Changing a designed binder against the CHRD domain-containing protein of Pseudomonas sp.

The target is a CHRD domain-containing protein from Pseudomonas sp., and the binder is a minibinder of 82 residues.

Target sequence: MPMKLTLVRSSLTIAALAALSLTGPVAAQETPADNATHGSHAGKEAMAPQPLGGIKLSAALTGPVETPKGDPDGTGQFAARLNPGHSQLCYTLTSAMIAAPTAAHIHVGKAGEAGPPVLPLQAQTTSETCVAIAKELADKILAEPAGYYVNVHNAEFPGGAIRAQLKKG

Starting binder sequence: GPEEFAERLYAFMLMMLDSEDLAEKALEEYYRENSPERAMNLDIVLEFLKRFMREQFGENENIEKVLELNFRPFEREVRRAQ

Predicted structure:
């Protein structure tokens, strides 16, 4: 399996690609300026008011709980309010002691398990950020928050530098 | 080149699948189905990953949307490296 072995070892040199990682997720902001500004409360086409409240979710992210194991020094904090009736998740996501974040997601998966991503997040926020979320997904998360996790990827840990299961509160 | 492309593809697969076992399986199947030069065709990569993830996780519109969104930065990275 020479291709597989080569790729695994070469992935450890991804640290040299950290600069490329810094541009990817932030540059994917191509739609928020038009949709995030007033799309949810503007005009008759977007009749929903700016959401108030929602159900609080949080997670305290660390590296050792990732699979494969993430950054042993890394930490992060996810804090959110989730409103299925408005199809909206508003959150902050911050991290420390990890290489520059390149992507973040909510994944389906129980503690100790890996699963696919179901919601993209801004990999690091400076203020509360809101994204659309399908109502059915929001309902599932609220029914069993511990069956979902938030993680942050970077060039050093493409499978995830830090992770935590969601909880209410 | 082809080796660098395969390294980038593996890292992307690991991000999307969040499992070394699945990422290795996906990469092996991908290169079994495609010659190294066809494998650098990004449309073929995306079509393969849609199928692979559907087979592993079932039909899920949310998963497919995340894949398509995260594929854009990967495309840019590949184009810069040629």
């Amino acid at each position: 399996m020479p291709m597989k072995l080569t790729l695994v070892r070469s992935s450890l040199t991804i640290a040299a690609l950290a600069a490329l990682s810094l541009t990817g997720p932030v540059a994917a902001q191509e739609t928020p300026a038009d949709n995030a500004t007033h799309g949810s409360h503007a005009g008759k086409e977007a009749m929903a008011p700016q959401p108030l409240g929602g159900i609080k979710l949080s997670a305290a992210l660390t590296g050792p709980v990732e699979t494969p194991k993430g950054d042993p020094d890394g930490t992060g904090q996810f804090a959110a309010r989730l409103n299925p009736g408005h199809s909206q998740l508003c959150y902050t996501l911050t991290s420390a002691m990890i290489a520059a974040p390149t992507a973040a997601h909510i994944h389906v998966g129980k503690a100790g398990e890996a699963g696919p991503p179901v919601l993209p997040l801004q990999a690091q926020t400076t203020s509360e950020t809101c994204v659309a979320i399908a109502k059915e997904l929001a309902d599932k998360i609220l029914a069993e928050p511990a069956g979902y996790y938030v993680n942050v990827h970077n060039a050093e840990f493409p499978g995830g530098a830090i992770r935590a299961q969601l909880k209410k509160g | 080149g082809p080796e660098e492309f395969a390294e980038r593809l593996y890292a992307f697969m690991l991000m999307m699948l969040d499992s070394e076992d699945l990422a290795e399986k996906a990469l092996e199947e991908y290169y079994r189905e495609n010659s190294p030069e066809r494998a650098m065709n990004l449309d073929i990569v995306l079509e393969f990953l849609k199928r692979f993830m559907r087979e592993q996780f079932g039909e899920n519109e949310n998963i497919e949307k995340v894949l398509e969104l995260n594929f854009r930065p990967f495309e840019r990275e590949v184009r810069r490296a040629q």

The structures and the outcomes described here were all computed, not measured, and whether any of these designs really binds is unknown.

The first candidate carried K65Y, in helix 5 of the binder. The mutation is predicted to be helpful, by a plain margin, and it became the best design so far. In the starting design, Lys65 had no lasting contact with the target. Tyr65 packed against the target's Pro120, and the predicted placement of the binder moved. A likely reason is that an aromatic ring suits a proline surface better than a charged, flexible lysine does.

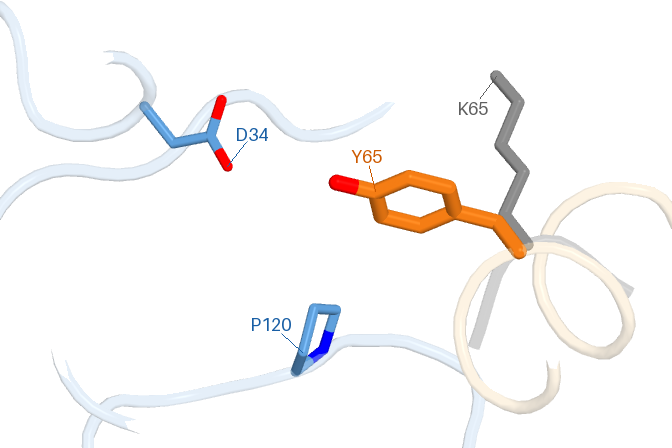
K65Y, with the old side chain in gray, the new one in orange and the target's Asp34 and Pro120 in blue. These views use one predicted model apiece and draw its polar contacts as dashes; the text goes by what most predictions agree on, which may be fewer bonds.

L69V came next, one helical turn further along helix 5. This too is predicted to be helpful, again plainly, and it was carried forward. Leu69 had rested against the target's Pro120, and the smaller Val69 still did. Elsewhere, the binder's Met16 lost its contact with the target's Pro117 as the placement shifted. The listed contacts therefore do not explain the gain; they show only that a shorter nonpolar side chain could still reach the same proline.

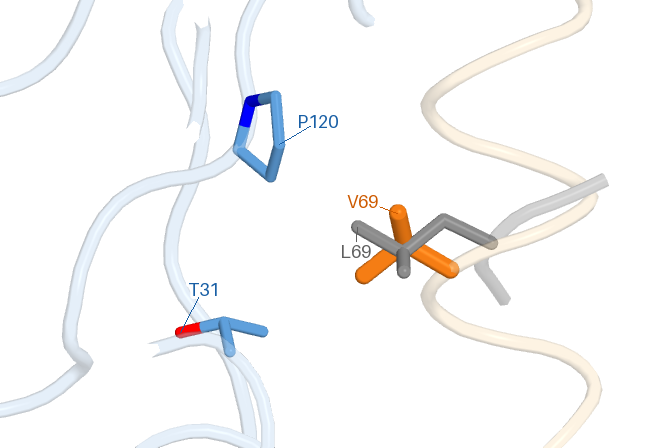
L69V, shown with the target's Thr31 and Pro120.

The following candidate tested N62E, near the start of helix 5. The calculation strongly disfavored it, so the best design so far was kept. Asn62 had packed against the target's Val118. With Glu62 the prediction no longer gave a trustworthy arrangement of the two proteins, so no new contacts can be described. Asparagine is polar but neutral, and the likely trouble is that glutamate puts a full negative charge beside a nonpolar valine.

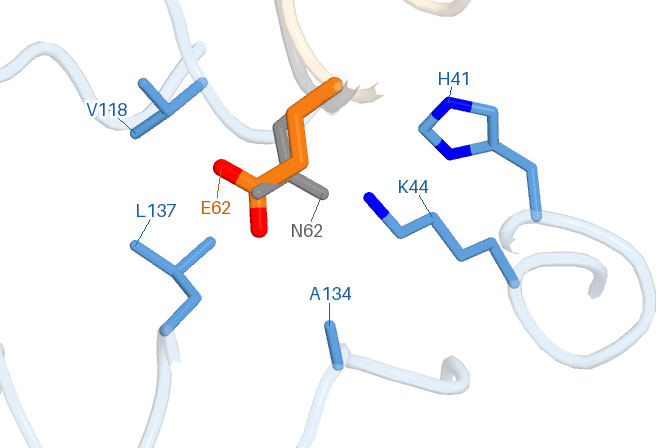
N62E, laid onto the earlier design's pose, with the target's His41, Lys44, Val118, Ala134 and Leu137.

Y10V changed a residue in helix 1. It is predicted to be harmful, and the best design so far stayed in place. Tyr10 had only grazed the target's Ser11 and Leu12, while Val10 packed against Ser11. Around it, the binder's Leu14 gained the target's Leu12 but lost Gly159, and Met16 gained Pro117. With contacts both won and lost, the list does not account for the poorer result. It does show that a closer local contact need not improve the whole.

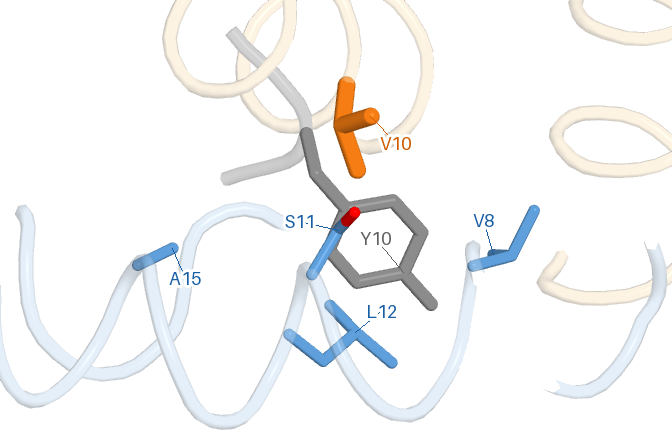
Y10V, shown with the target's Val8, Ser11, Leu12 and Ala15.

Another candidate paired N62A + F74H, both in helix 5. The pair is predicted to be very harmful and was not kept. Asn62 had been packing against the target's Val118, whereas Phe74 had no lasting contact with the target. Once both were changed, the computed complex could not be placed with confidence. Alanine removes most of the side chain at 62, which may have cost the contact with Val118, but the two mutations were never separated and the blame cannot be assigned.

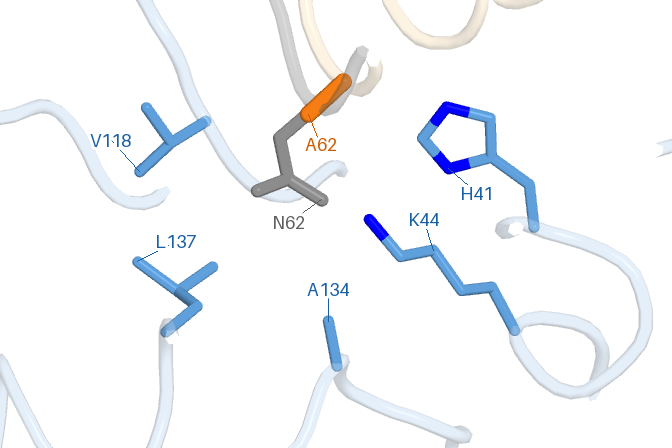
N62A, from the candidate that also carried F74H, laid onto the earlier design's pose with the target's His41, Lys44, Val118, Ala134 and Leu137.

G1S + Y65F joined a change at the very start of the binder to one in helix 5. Together they were heavily disfavored by the calculation, and the best design so far was unchanged. Gly1 had no steady contact with the target. Tyr65 had packed against the target's Lys44 and Pro120. No reliable arrangement was predicted for the pair. Phenylalanine keeps the ring but loses the polar hydroxyl, which may matter next to a lysine, though the change at position 1 leaves this unproven.

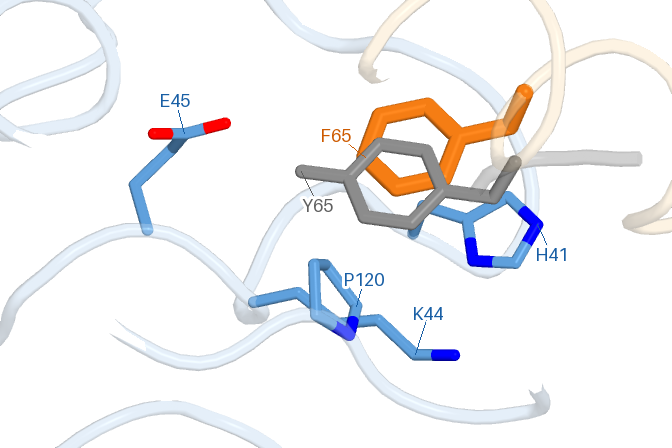
Y65F, from the candidate that also carried G1S, laid onto the earlier design's pose with the target's His41, Lys44, Glu45 and Pro120.

N70K altered a helix 5 residue whose hydrogen bond reached the target's His105. The mutation is predicted to be very harmful, and it was set aside. Asn70 is short and neutral; Lys70 is longer and positively charged, and with it the model lost any dependable placement. The probable reason is that the longer, charged side chain does not fit the place where asparagine made its hydrogen bond.

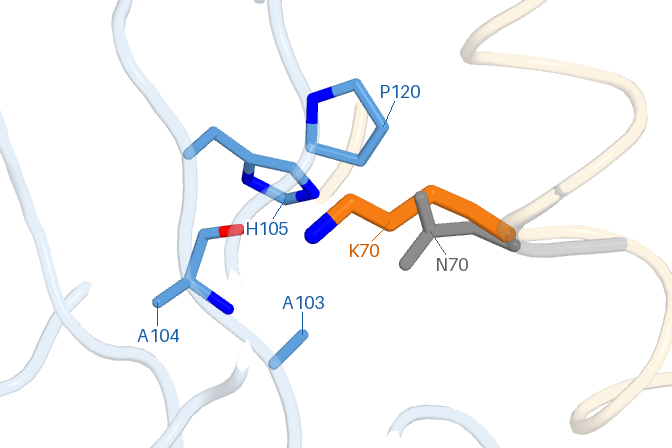
N70K, laid onto the earlier design's pose, with the target's Ala103, Ala104, His105 and Pro120.

With I63W, a large aromatic side chain replaced a medium-sized nonpolar one in helix 5. The calculation disfavored it, and the best design so far remained. Ile63 had packed against the target's Pro116, but Trp63 made only fleeting contact with Pro116 and Pro117. The binder's Asp18 gained packing on the target's Tyr149 and a hydrogen bond to Asn151, while losing Ala114. Tryptophan may simply be too bulky here to settle against the prolines.

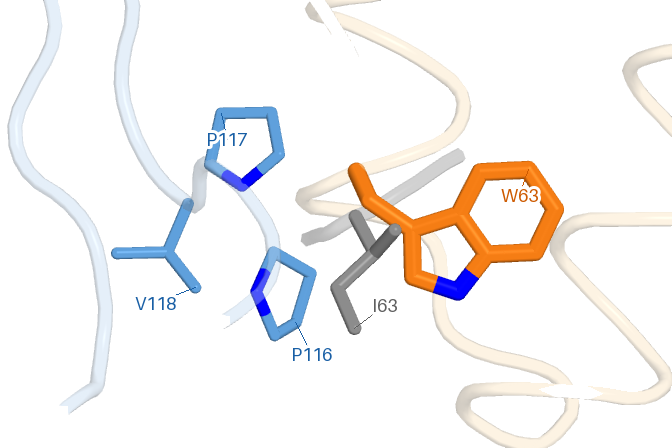
I63W, shown with the target's Pro116, Pro117 and Val118.

F57Y + N70D combined a change in helix 4 with one in helix 5. The pair is predicted to be helpful, by a plain margin, and became the best design so far. Tyr57 kept the packing that Phe57 had made on the target's Pro116. Asp70 kept the hydrogen bond to the target's His105 and also packed against it, while the binder's Val66 lost its own contact with that histidine. An acidic group may suit a histidine, which can carry positive charge, but the benefit belongs to the pair and cannot be divided.

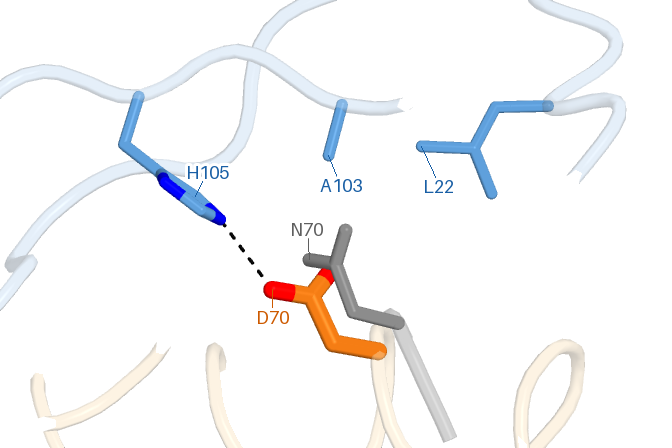
N70D, from the candidate that also carried F57Y, shown with the target's Leu22, Ala103 and His105.

A11L + V66T touched helix 1 and helix 5. The combination is predicted to be very harmful and was not carried forward. Ala11 had packed against the target's Pro158, and Val66 against a run of four target residues, Pro117, Val118, Leu119 and Pro120. Neither new side chain could be placed with confidence. Threonine is more polar than valine, which may sit poorly on that mostly nonpolar strip, but the larger leucine at 11 could equally be at fault.

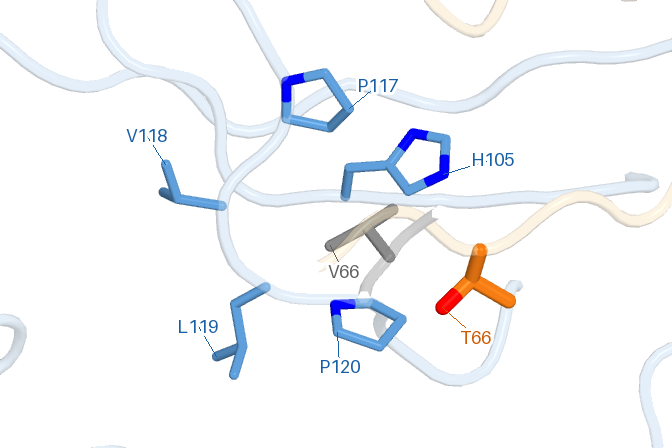
V66T, from the candidate that also carried A11L, laid onto the earlier design's pose with the target's His105, Pro117, Val118, Leu119 and Pro120.

L14Y + M53H changed helix 1 and helix 4. Both together were strongly disfavored by the calculation, so the best design so far held. Leu14 had packed against the target's Pro158 and Gly159; Tyr14 kept both and added Pro68. Met53 had just brushed the target's Pro117, and His53 had no lasting contact. The binder's Glu20 lost its packing on Pro68. These modest changes do not explain so large a drop, and the two mutations were not tested apart.

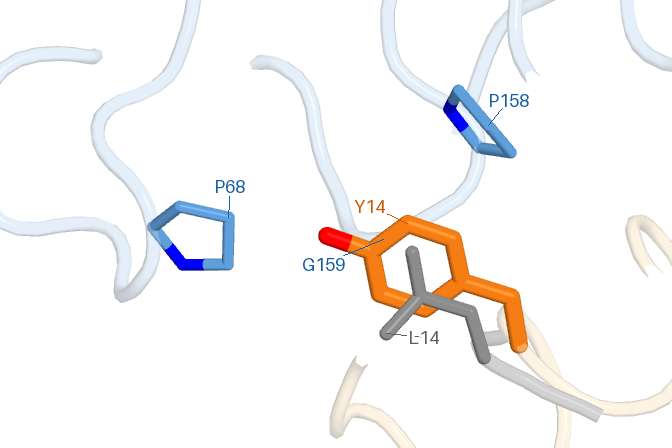
L14Y, from the candidate that also carried M53H, shown with the target's Pro68, Pro158 and Gly159.

D18L + P73W paired a loop residue with one in helix 5. The two are predicted to be harmful, and neither was kept. Asp18 had made a hydrogen bond to the target's Tyr149 and packed on His107, despite lying near the like-charged Glu66. Leu18 packed on the target's His107, Ala114, Gly115 and Gly159, and Trp73 newly reached Pro25 and Thr102. In exchange, the binder's Leu14 lost Gly159, Met15 lost His105 and Glu20 lost Pro68. Leucine cannot replace the side chain hydrogen bonding of aspartate, which may have contributed.

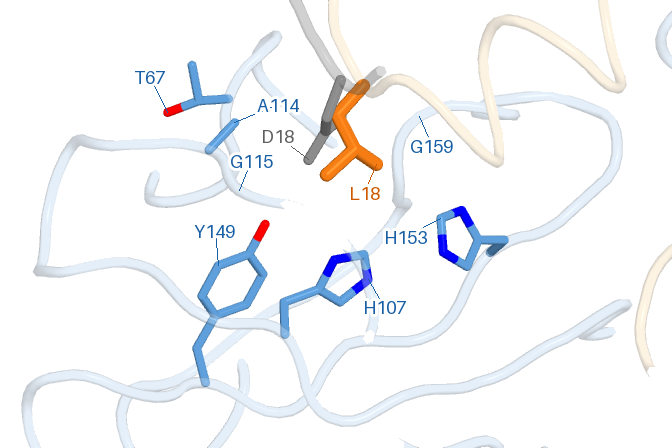
D18L, from the candidate that also carried P73W, shown with the target's Thr67, His107, Ala114, Gly115, Tyr149, His153 and Gly159.

L14Q + F74Y returned to helix 1 and the far part of helix 5. This pair is predicted to be very harmful, and the best design so far was retained. Leu14 had packed on the target's Pro158 and Gly159, while Phe74 had no steady contact. The prediction offered no firm position for either replacement. Polar glutamine may be a poor substitute for leucine against proline, but F74Y came with it, so the cause stays open.

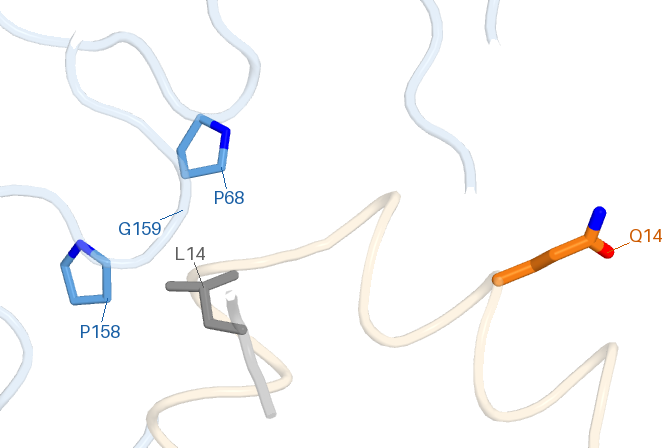
L14Q, from the candidate that also carried F74Y, laid onto the earlier design's pose with the target's Pro68, Pro158 and Gly159.

Y57M tested helix 4 alone. It was heavily disfavored by the calculation and was dropped. Tyr57 had packed against the target's Pro116, and Met57 did so as well, although the placement moved. The contact survived in name, so what was lost may be its quality: methionine is nonpolar but has no aromatic ring to lay against the proline.

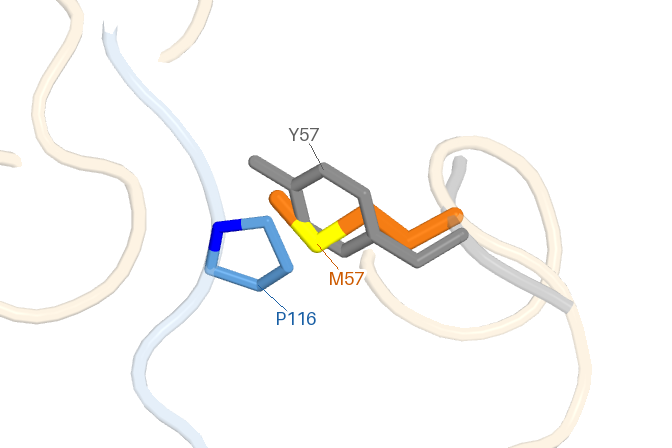
Y57M, shown with the target's Pro116.

E24K reversed a charge in helix 2. The mutation is predicted to be harmless, leaving the outcome about the same, and it was not carried forward. Neither Glu24 nor Lys24 had a lasting contact with the target, which fits the small effect. The binder's Asp18 gained a hydrogen bond to the target's Asn151, without any clear overall benefit.

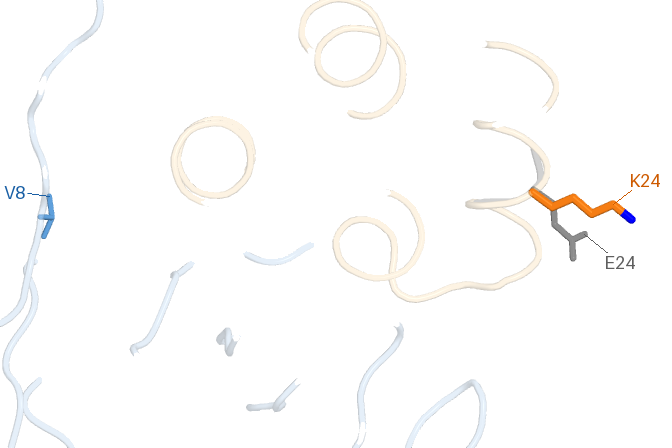
E24K, shown with the target's Val8.

The overall best design is therefore the one carrying K65Y, L69V, F57Y and N70D, predicted to be far better than the starting design, with a confidently modelled interface.

Final binder sequence: GPEEFAERLYAFMLMMLDSEDLAEKALEEYYRENSPERAMNLDIVLEFLKRFMREQYGENENIEYVLEVDFRPFEREVRRAQ

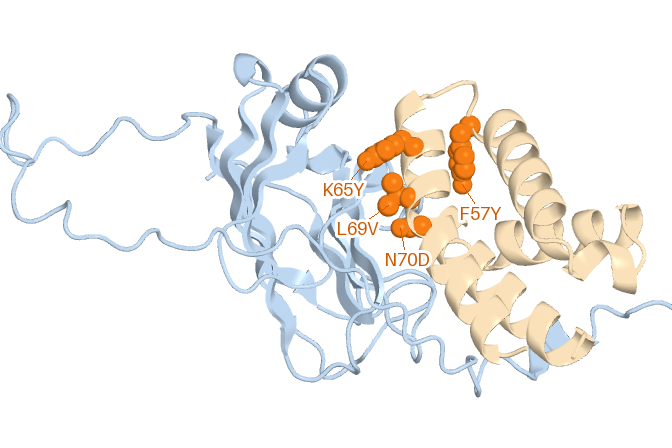
The whole final complex, with the target in pale blue, the binder in pale orange and the side chains that differ from the start as orange spheres.

The predictions favor a binder that covers the target's proline-rich stretch, Pro116 to Pro120, with well-fitted and mostly nonpolar side chains from helices 4 and 5. Position 57 favors an aromatic residue over methionine, and position 63 favors isoleucine over bulky tryptophan. Tyrosine did better than lysine at 65, and valine better than leucine at 69. Val66 spans most of the stretch and is best left alone, though its replacement was tested only alongside another mutation. At 62, neutral asparagine is favored and glutamate should be avoided; alanine also failed, but in company.

Beside this stretch, the target's His105 calls for a short side chain at position 70 that can hydrogen bond. Asparagine and aspartate both did so, while lysine was strongly disfavored. At the target's Pro158 and Gly159, keeping Ala11 and Leu14 is the cautious choice, since every candidate that changed either one fared far worse, always with a second mutation present. Asp18 likewise seems worth keeping for its hydrogen bond to the target's Tyr149, with the same reservation.

Finally, more contact is not always better. Y10V gained local packing and still fared worse, and L14Y + M53H did much worse despite an added contact. Position 24, away from any steady contact, appears to tolerate either charge.